A tryptophan on one helix marks the site where a nanobody meets this target, an actinomycete protein containing an antitoxin Xre/MbcA/ParS-like toxin-binding domain.

Target sequence: MRWRARSAAEALGGWPGLAGVLKVSDSRLARWIEGEDSLDAENVRAIVDLEYVVARTRLLWGDDETVNLWLNGRNAFLGGARPIDAIMTRGVFPVIDALDQEMAGAFA

Starting nanobody: EVQLVESGGGLVQPGRSLTLSCAASGFIFRILNMGWYRQAPGKQRELVAAILANTIKYADSVKGRFTISRDNAKNSIYLQMNSLRPEDTALYYCAARIMGSGDNYWGQGTQVTVSS

Predicted structure:
Amino acid sequence: MRWRARSAAEALGGWPGLAGVLKVSDSRLARWIEGEDSLDAENVRAIVDLEYVVARTRLLWGDDETVNLWLNGRNAFLGGARPIDAIMTRGVFPVIDALDQEMAGAFA
Amino acid sequence: EVQLVESGGGLVQPGRSLTLSCAASGFIFRILNMGWYRQAPGKQRELVAAILANTIKYADSVKGRFTISRDNAKNSIYLQMNSLRPEDTALYYCAARIMGSGDNYWGQGTQVTVSS
Repeated sequence: MRWRARSAAEALGGWPGLAGVLKVSDSRLARWIEGEDSLDAENVRAIVDLEYVVARTRLLWGDDETVNLWLNGRNAFLGGARPIDAIMTRGVFPVIDALDQEMAGAFA
Repeated sequence: EVQLVESGGGLVQPGRSLTLSCAASGFIFRILNMGWYRQAPGKQRELVAAILANTIKYADSVKGRFTISRDNAKNSIYLQMNSLRPEDTALYYCAARIMGSGDNYWGQGTQVTVSS
């Protein structure tokens, strides 16, 4: 689990970025990583979902700066939502579809 | 605003080669999905080649003869056109789409004419 959190955090601007997305304090996230506190199941699932999307996005663009720009940019394939927000509200599949449409749009 | 400037077009004999260049400015280059399109007189514009980060696609009619490449240091893409044929005669456009956008940006085009 910690490796998933670290992998996601690296694309999100580090631990503060991940904490912001999860809407937990930096200190609570740090204590969870050290085994001194807990996150609810929703936040743990969110970490899994975030890491999954990050991994797929890295395959396409190959660097974390670009991945972060995509995750935080308004996306026409998501009706103007940011992919990072859509993972939390709509799940991973619409966001993966948006990633696939990036490729289809380039080839249209 | 993304701005695209094509160059390298011209008149060449069949079987010869040309290299087209497209310089992009006005936006972060690494998040541009870019490609080459062409339009012959009386025909619809068609995709020739596209490059999206780590993915490249070619039209069937040019595969094996044309090569698209990207140079991030020069904010440019290139189209190497080998074994040119008269049917490759067209106005060639550079196109870009900002990552996450539905909108394309277009250059003014560069003419390629393949004739004896």

Structures and binding changes alike come from a computer model, not from measurement. Numbering is sequential along each chain, and every substitution is in the binder. The parent is the best design so far.

## Candidate 1

Q: How does predicted affinity change with Leu52→Ile and Ala53→Gly, both in CDR2?

A: It rises, and this becomes the parent. Ile52 keeps only target Met103, and Gly53 eases off target Trp61. Binder Asn33 and Asn54 now reach target Trp61 and Leu60, respectively, so the loop may settle more comfortably.

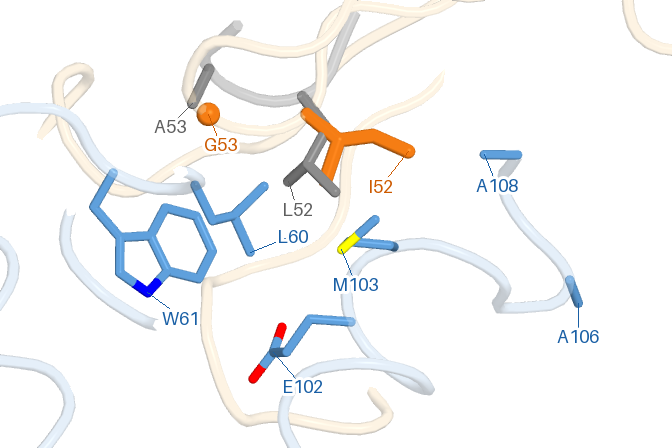
Leu52→Ile and Ala53→Gly near target Leu60, Trp61 and Met103, with old side chains gray, new ones orange and target residues blue. In every panel, a dashed line is a polar contact in that particular model; the text counts only contacts that most of the models share.

## Candidate 2

Q: Following Asn33→Val in CDR1 and Gly100→Tyr in CDR3, how does the binder compare with the parent?

A: It is predicted to bind worse. Val33 keeps target Trp61 but loses Phe107. Tyr100 preserves the backbone hydrogen bonds to target Ala76 and Glu102 while adding contact with Gly73 and Asn75. Losing glycine's flexibility may outweigh that packing.

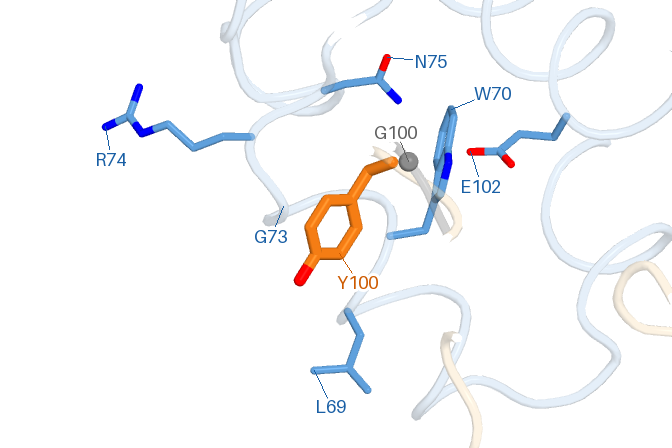
Gly100→Tyr near target Gly73, Asn75 and Glu102.

## Candidate 3

Q: Is Arg30→Phe in CDR1 with Ala50→Leu in CDR2 positive, negative or null for affinity?

A: Negative, by prediction. Position 30 trades a salt bridge with target Glu65 for contact with Leu69, and position 50 still only grazes target Phe107. Binder Asn33 and Met99 also leave target Trp61. The lost charge pair plausibly contributes.

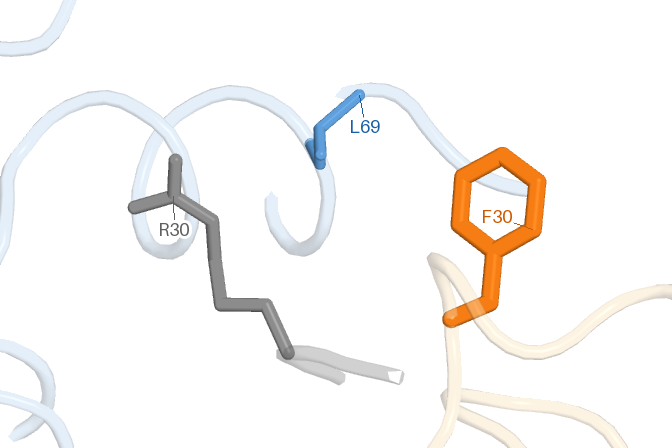
Arg30→Phe beside target Leu69, with the old binder laid onto the new pose.

## Candidate 4

Q: What happens to predicted affinity with Asn54→Gly in CDR2 and Arg97→His in CDR3?

A: It falls. Gly54 loses the backbone hydrogen bond to target Leu60, perhaps because the loop loosens. Position 97 shifts from target Gly105 to Ala106 and Phe107, so either change could be responsible.

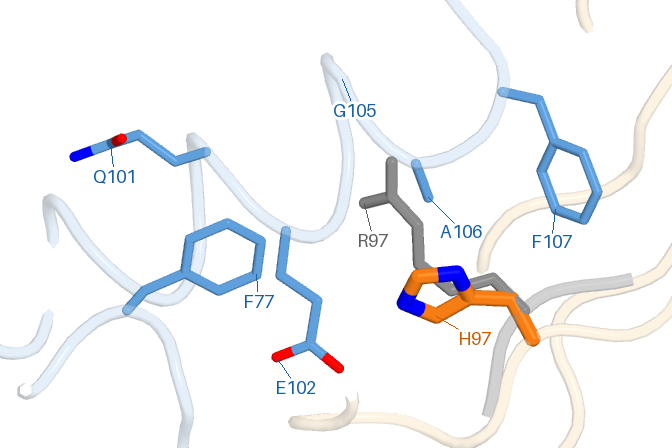
Arg97→His near target Gly105, Ala106 and Phe107.

## Candidate 5

Q: After Asn33→Asp and Ile52→Leu, how does binding compare with the parent's?

A: It is predicted to be far worse. Asn33 lies against target Trp61 and Phe107, whereas Asp33 puts a negative charge near target Glu102. Repulsion is a likely cause, since Leu52 actually broadens its contacts.

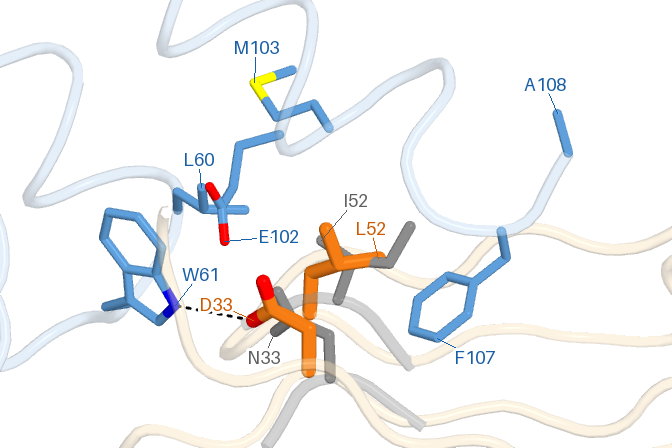
Ile52→Leu and Asn33→Asp near target Trp61, Glu102 and Met103.

## Candidate 6

Q: How would you rate Ile52→Leu with Lys57→Asn, both in CDR2?

A: Negative for predicted affinity. Position 52 still meets target Met103, but the shorter Asn57 exchanges a hydrogen bond to that residue's backbone for contact with target Phe107. Binder Asn33 also slips off target Trp61. Both losses may matter.

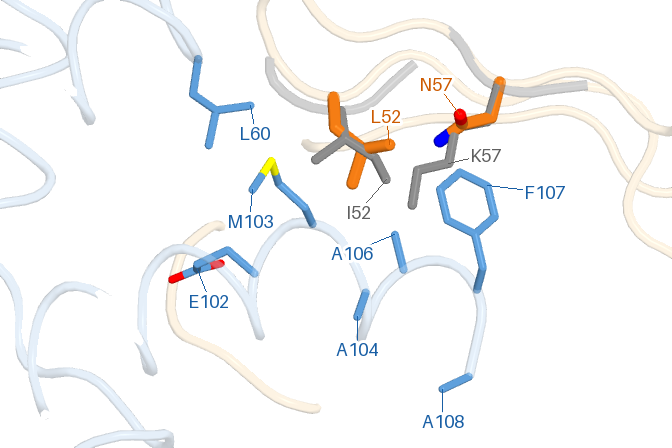
Ile52→Leu and Lys57→Asn near target Met103 and Phe107.

## Candidate 7

Q: How does predicted affinity respond to Ile28→Thr in CDR1 and Asn54→Met?

A: It rises, and both substitutions carry forward. Met54 keeps the backbone hydrogen bond and packing with target Leu60 and extends across Trp61 and Gly62. Position 28 has no stable contact either way, making the longer, nonpolar methionine the likelier contributor.

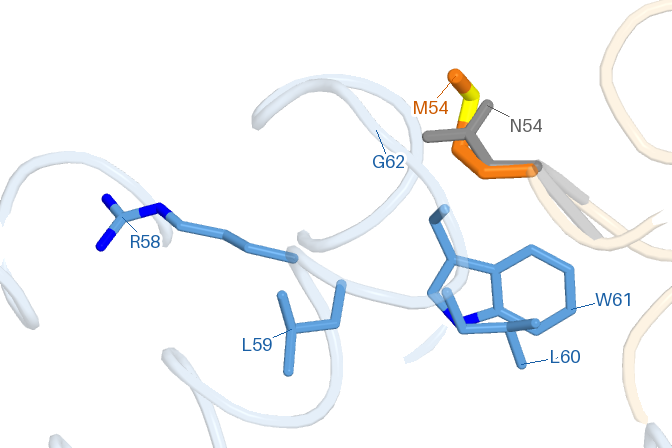
Asn54→Met beside target Leu60, Trp61 and Gly62.

## Candidate 8

Q: With Gly53→Val and, in CDR3, Met99→Arg, how does the binder compare with its parent?

A: It is predicted to bind far worse. No reliable pose emerges, so the new contacts are unknown. The parent's Met99 nestles among target Trp61, Thr66, Leu69 and Trp70, a largely nonpolar patch that probably suits a charge poorly. Valine may also crowd CDR2.

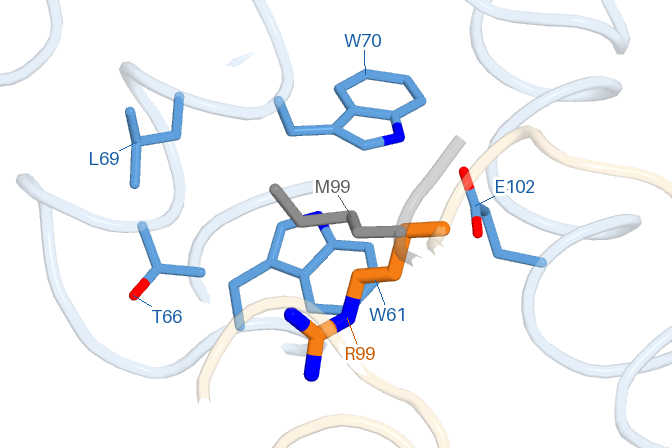
Met99→Arg near target Trp61, Leu69 and Trp70, with the variant laid onto the parent's pose.

## Candidate 9

Q: Is Met54→Asn with Ser101→Leu in CDR3 positive, negative or null?

A: Negative, the model predicts. Asn54 retains target Leu60 but gives up Trp61 and Gly62, while position 101 still only brushes the target. Binder Arg30 also loses its bonds to target Asp63 and Thr66. This reversal strengthens the case for methionine.

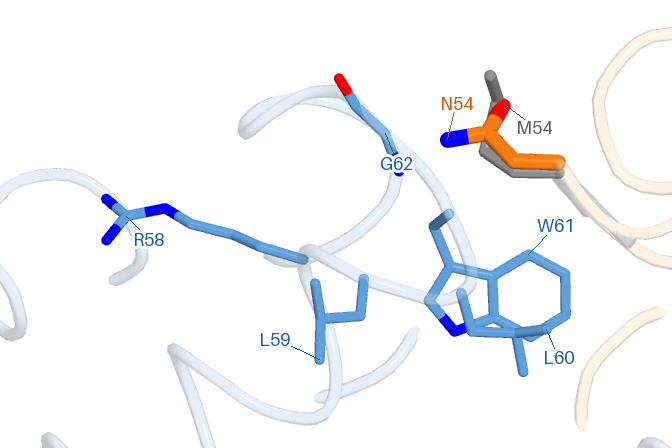
Met54→Asn beside target Leu60, Trp61 and Gly62.

## Candidate 10

Q: What do Ile31→Tyr and Gly35→Ala, both in CDR1, do to predicted affinity?

A: It falls. Tyr31 rests more fully on target Leu69, and Ala35 newly reaches target Phe107. These added contacts do not explain the decline.

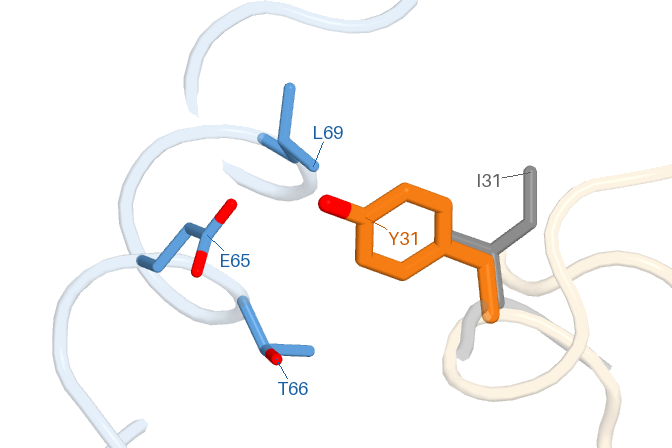
Ile31→Tyr near target Glu65, Thr66 and Leu69.

## Candidate 11

Q: Following Ile52→Met and, in CDR3, Gly102→Ala, how does binding compare?

A: It is predicted to be better, giving a new parent. Ile52 touches target Met103 and Ala106, whereas flexible Met52 spans target Leu60, Glu102, Met103 and Phe107. Binder Ala102 firms up a faint contact with target Phe77. Both may improve the fit.

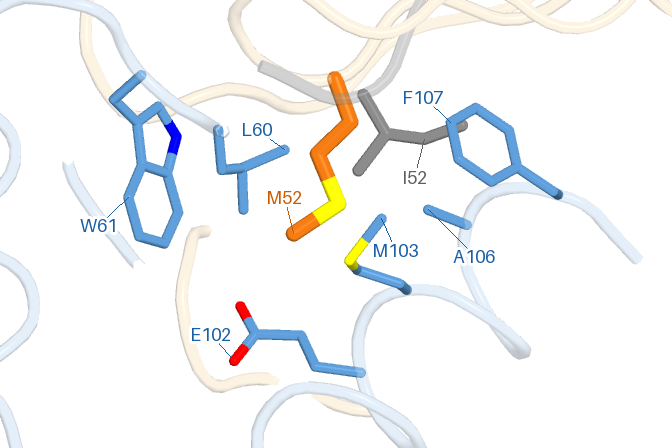
Ile52→Met among target Leu60, Glu102, Met103 and Phe107.

## Candidate 12

Q: How would you rate Arg97→Ser with Ser101→Lys?

A: Strongly negative for predicted affinity. Short Ser97 loses arginine's packing and hydrogen bond to the backbone of target Gly105, and binder Met52 leaves target Leu60 and Glu102. A new bond from Lys101 to the backbone of target Arg74 apparently cannot compensate.

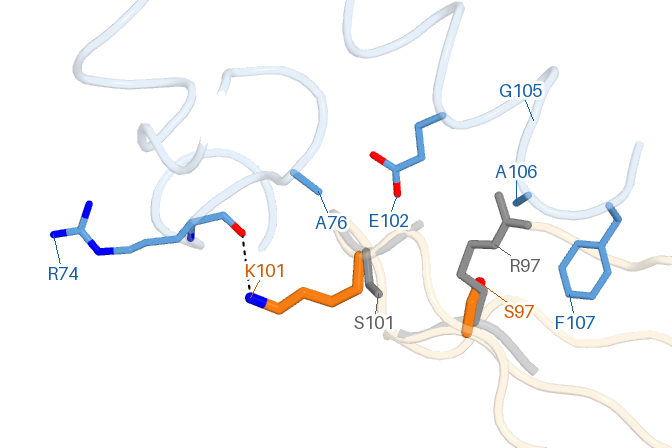
Arg97→Ser and Ser101→Lys near target Arg74 and Gly105.

## Candidate 13

Q: How does predicted affinity change with Ala50→Val and Met99→Tyr?

A: It falls sharply. Position 50 stays on target Phe107. Tyr99 hydrogen-bonds to target Trp61 and touches Thr66, but loses Leu69 and Trp70, suggesting that a rigid ring fits this patch less well than a pliable chain.

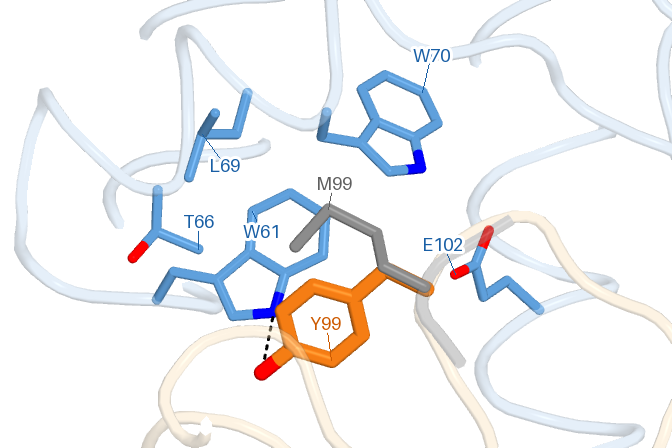
Met99→Tyr among target Trp61, Thr66, Leu69 and Trp70.

## Candidate 14

Q: After Met52→Leu and Gly53→Ala, how does the binder compare with the parent?

A: It is predicted to bind far worse. With these starting residues restored, position 52 gains target Ala106 but loses Glu102 and Phe107, and binder Thr55 also leaves target Phe107. The Ala53 methyl meets target Trp61 and may prop the loop away.

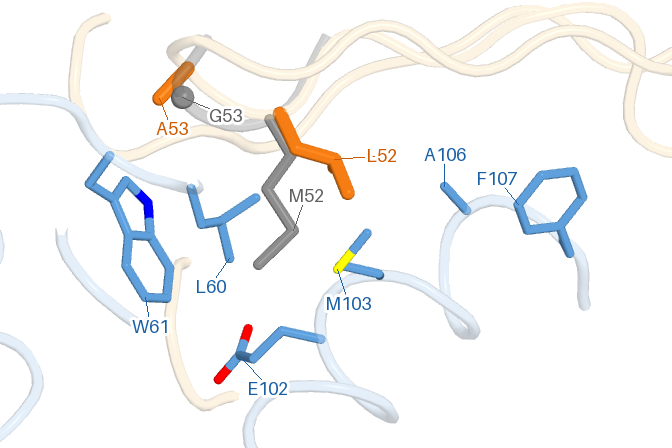
Met52→Leu and Gly53→Ala near target Trp61, Glu102 and Phe107.

## Candidate 15

Q: Is Asn33→Arg with Lys57→Thr positive, negative or null?

A: Negative, by prediction. Arg33 turns a glancing contact with target Glu102 into a salt bridge. However, binder Met52 loses target Leu60 and Glu102, while binder positions 47 and 57 lose target Phe107. The charge pair may come at the expense of packing.

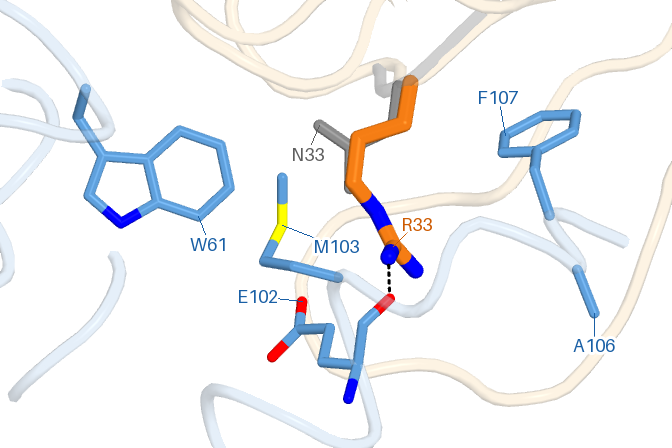
Asn33→Arg near target Glu102, Met103 and Phe107.

## Candidate 16

Q: What happens to predicted affinity with Lys57→Val and Arg97→Leu?

A: It falls. Val57 maintains contact with target Phe107. Leu97 moves to target Ala106 and cannot donate arginine's hydrogen bond to the backbone of target Gly105, which seems the likelier cost.

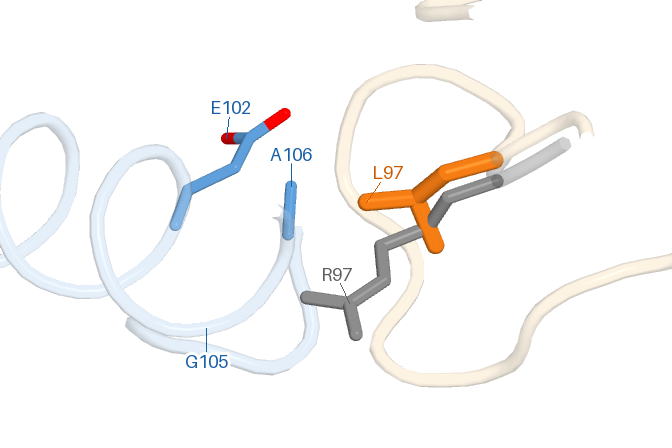
Arg97→Leu near target Glu102, Gly105 and Ala106.

## What the target wants

Candidate 11 is the best design, carrying Ile28→Thr, Leu52→Met, Ala53→Gly, Asn54→Met and Gly102→Ala. It is predicted to bind far better than the start, with moderate confidence in the modelled interface.

Final sequence: EVQLVESGGGLVQPGRSLTLSCAASGFTFRILNMGWYRQAPGKQRELVAAIMGMTIKYADSVKGRFTISRDNAKNSIYLQMNSLRPEDTALYYCAARIMGSADNYWGQGTQVTVSS

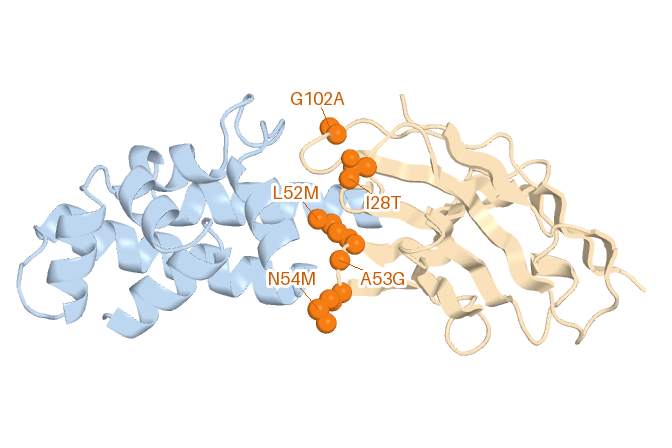
The final complex, with the target pale blue, the binder pale orange and side chains that differ from the start as orange spheres.

The predictions favor flexible, nonpolar side chains at the core. Binder Met52 spans target Leu60, Met103 and Phe107, Met54 covers target Leu60 through Gly62, and Met99 sits against target Trp61, Leu69 and Trp70. Small residues are favored nearby in the binder: Gly53, Gly100 with its backbone hydrogen bonds, and Ala102.

They also favor keeping the binder's polar anchors, Arg30 at target Asp63 and Glu65 and Arg97 at the backbone of target Gly105. Binder Leu47, Ala50, Thr55 and Lys57 gather around target Phe107.

The predictions discourage a charge at binder position 33, a charge or ring at 99, added bulk at 53, and replacing either arginine. Because the substitutions come in pairs, each preference remains an inference.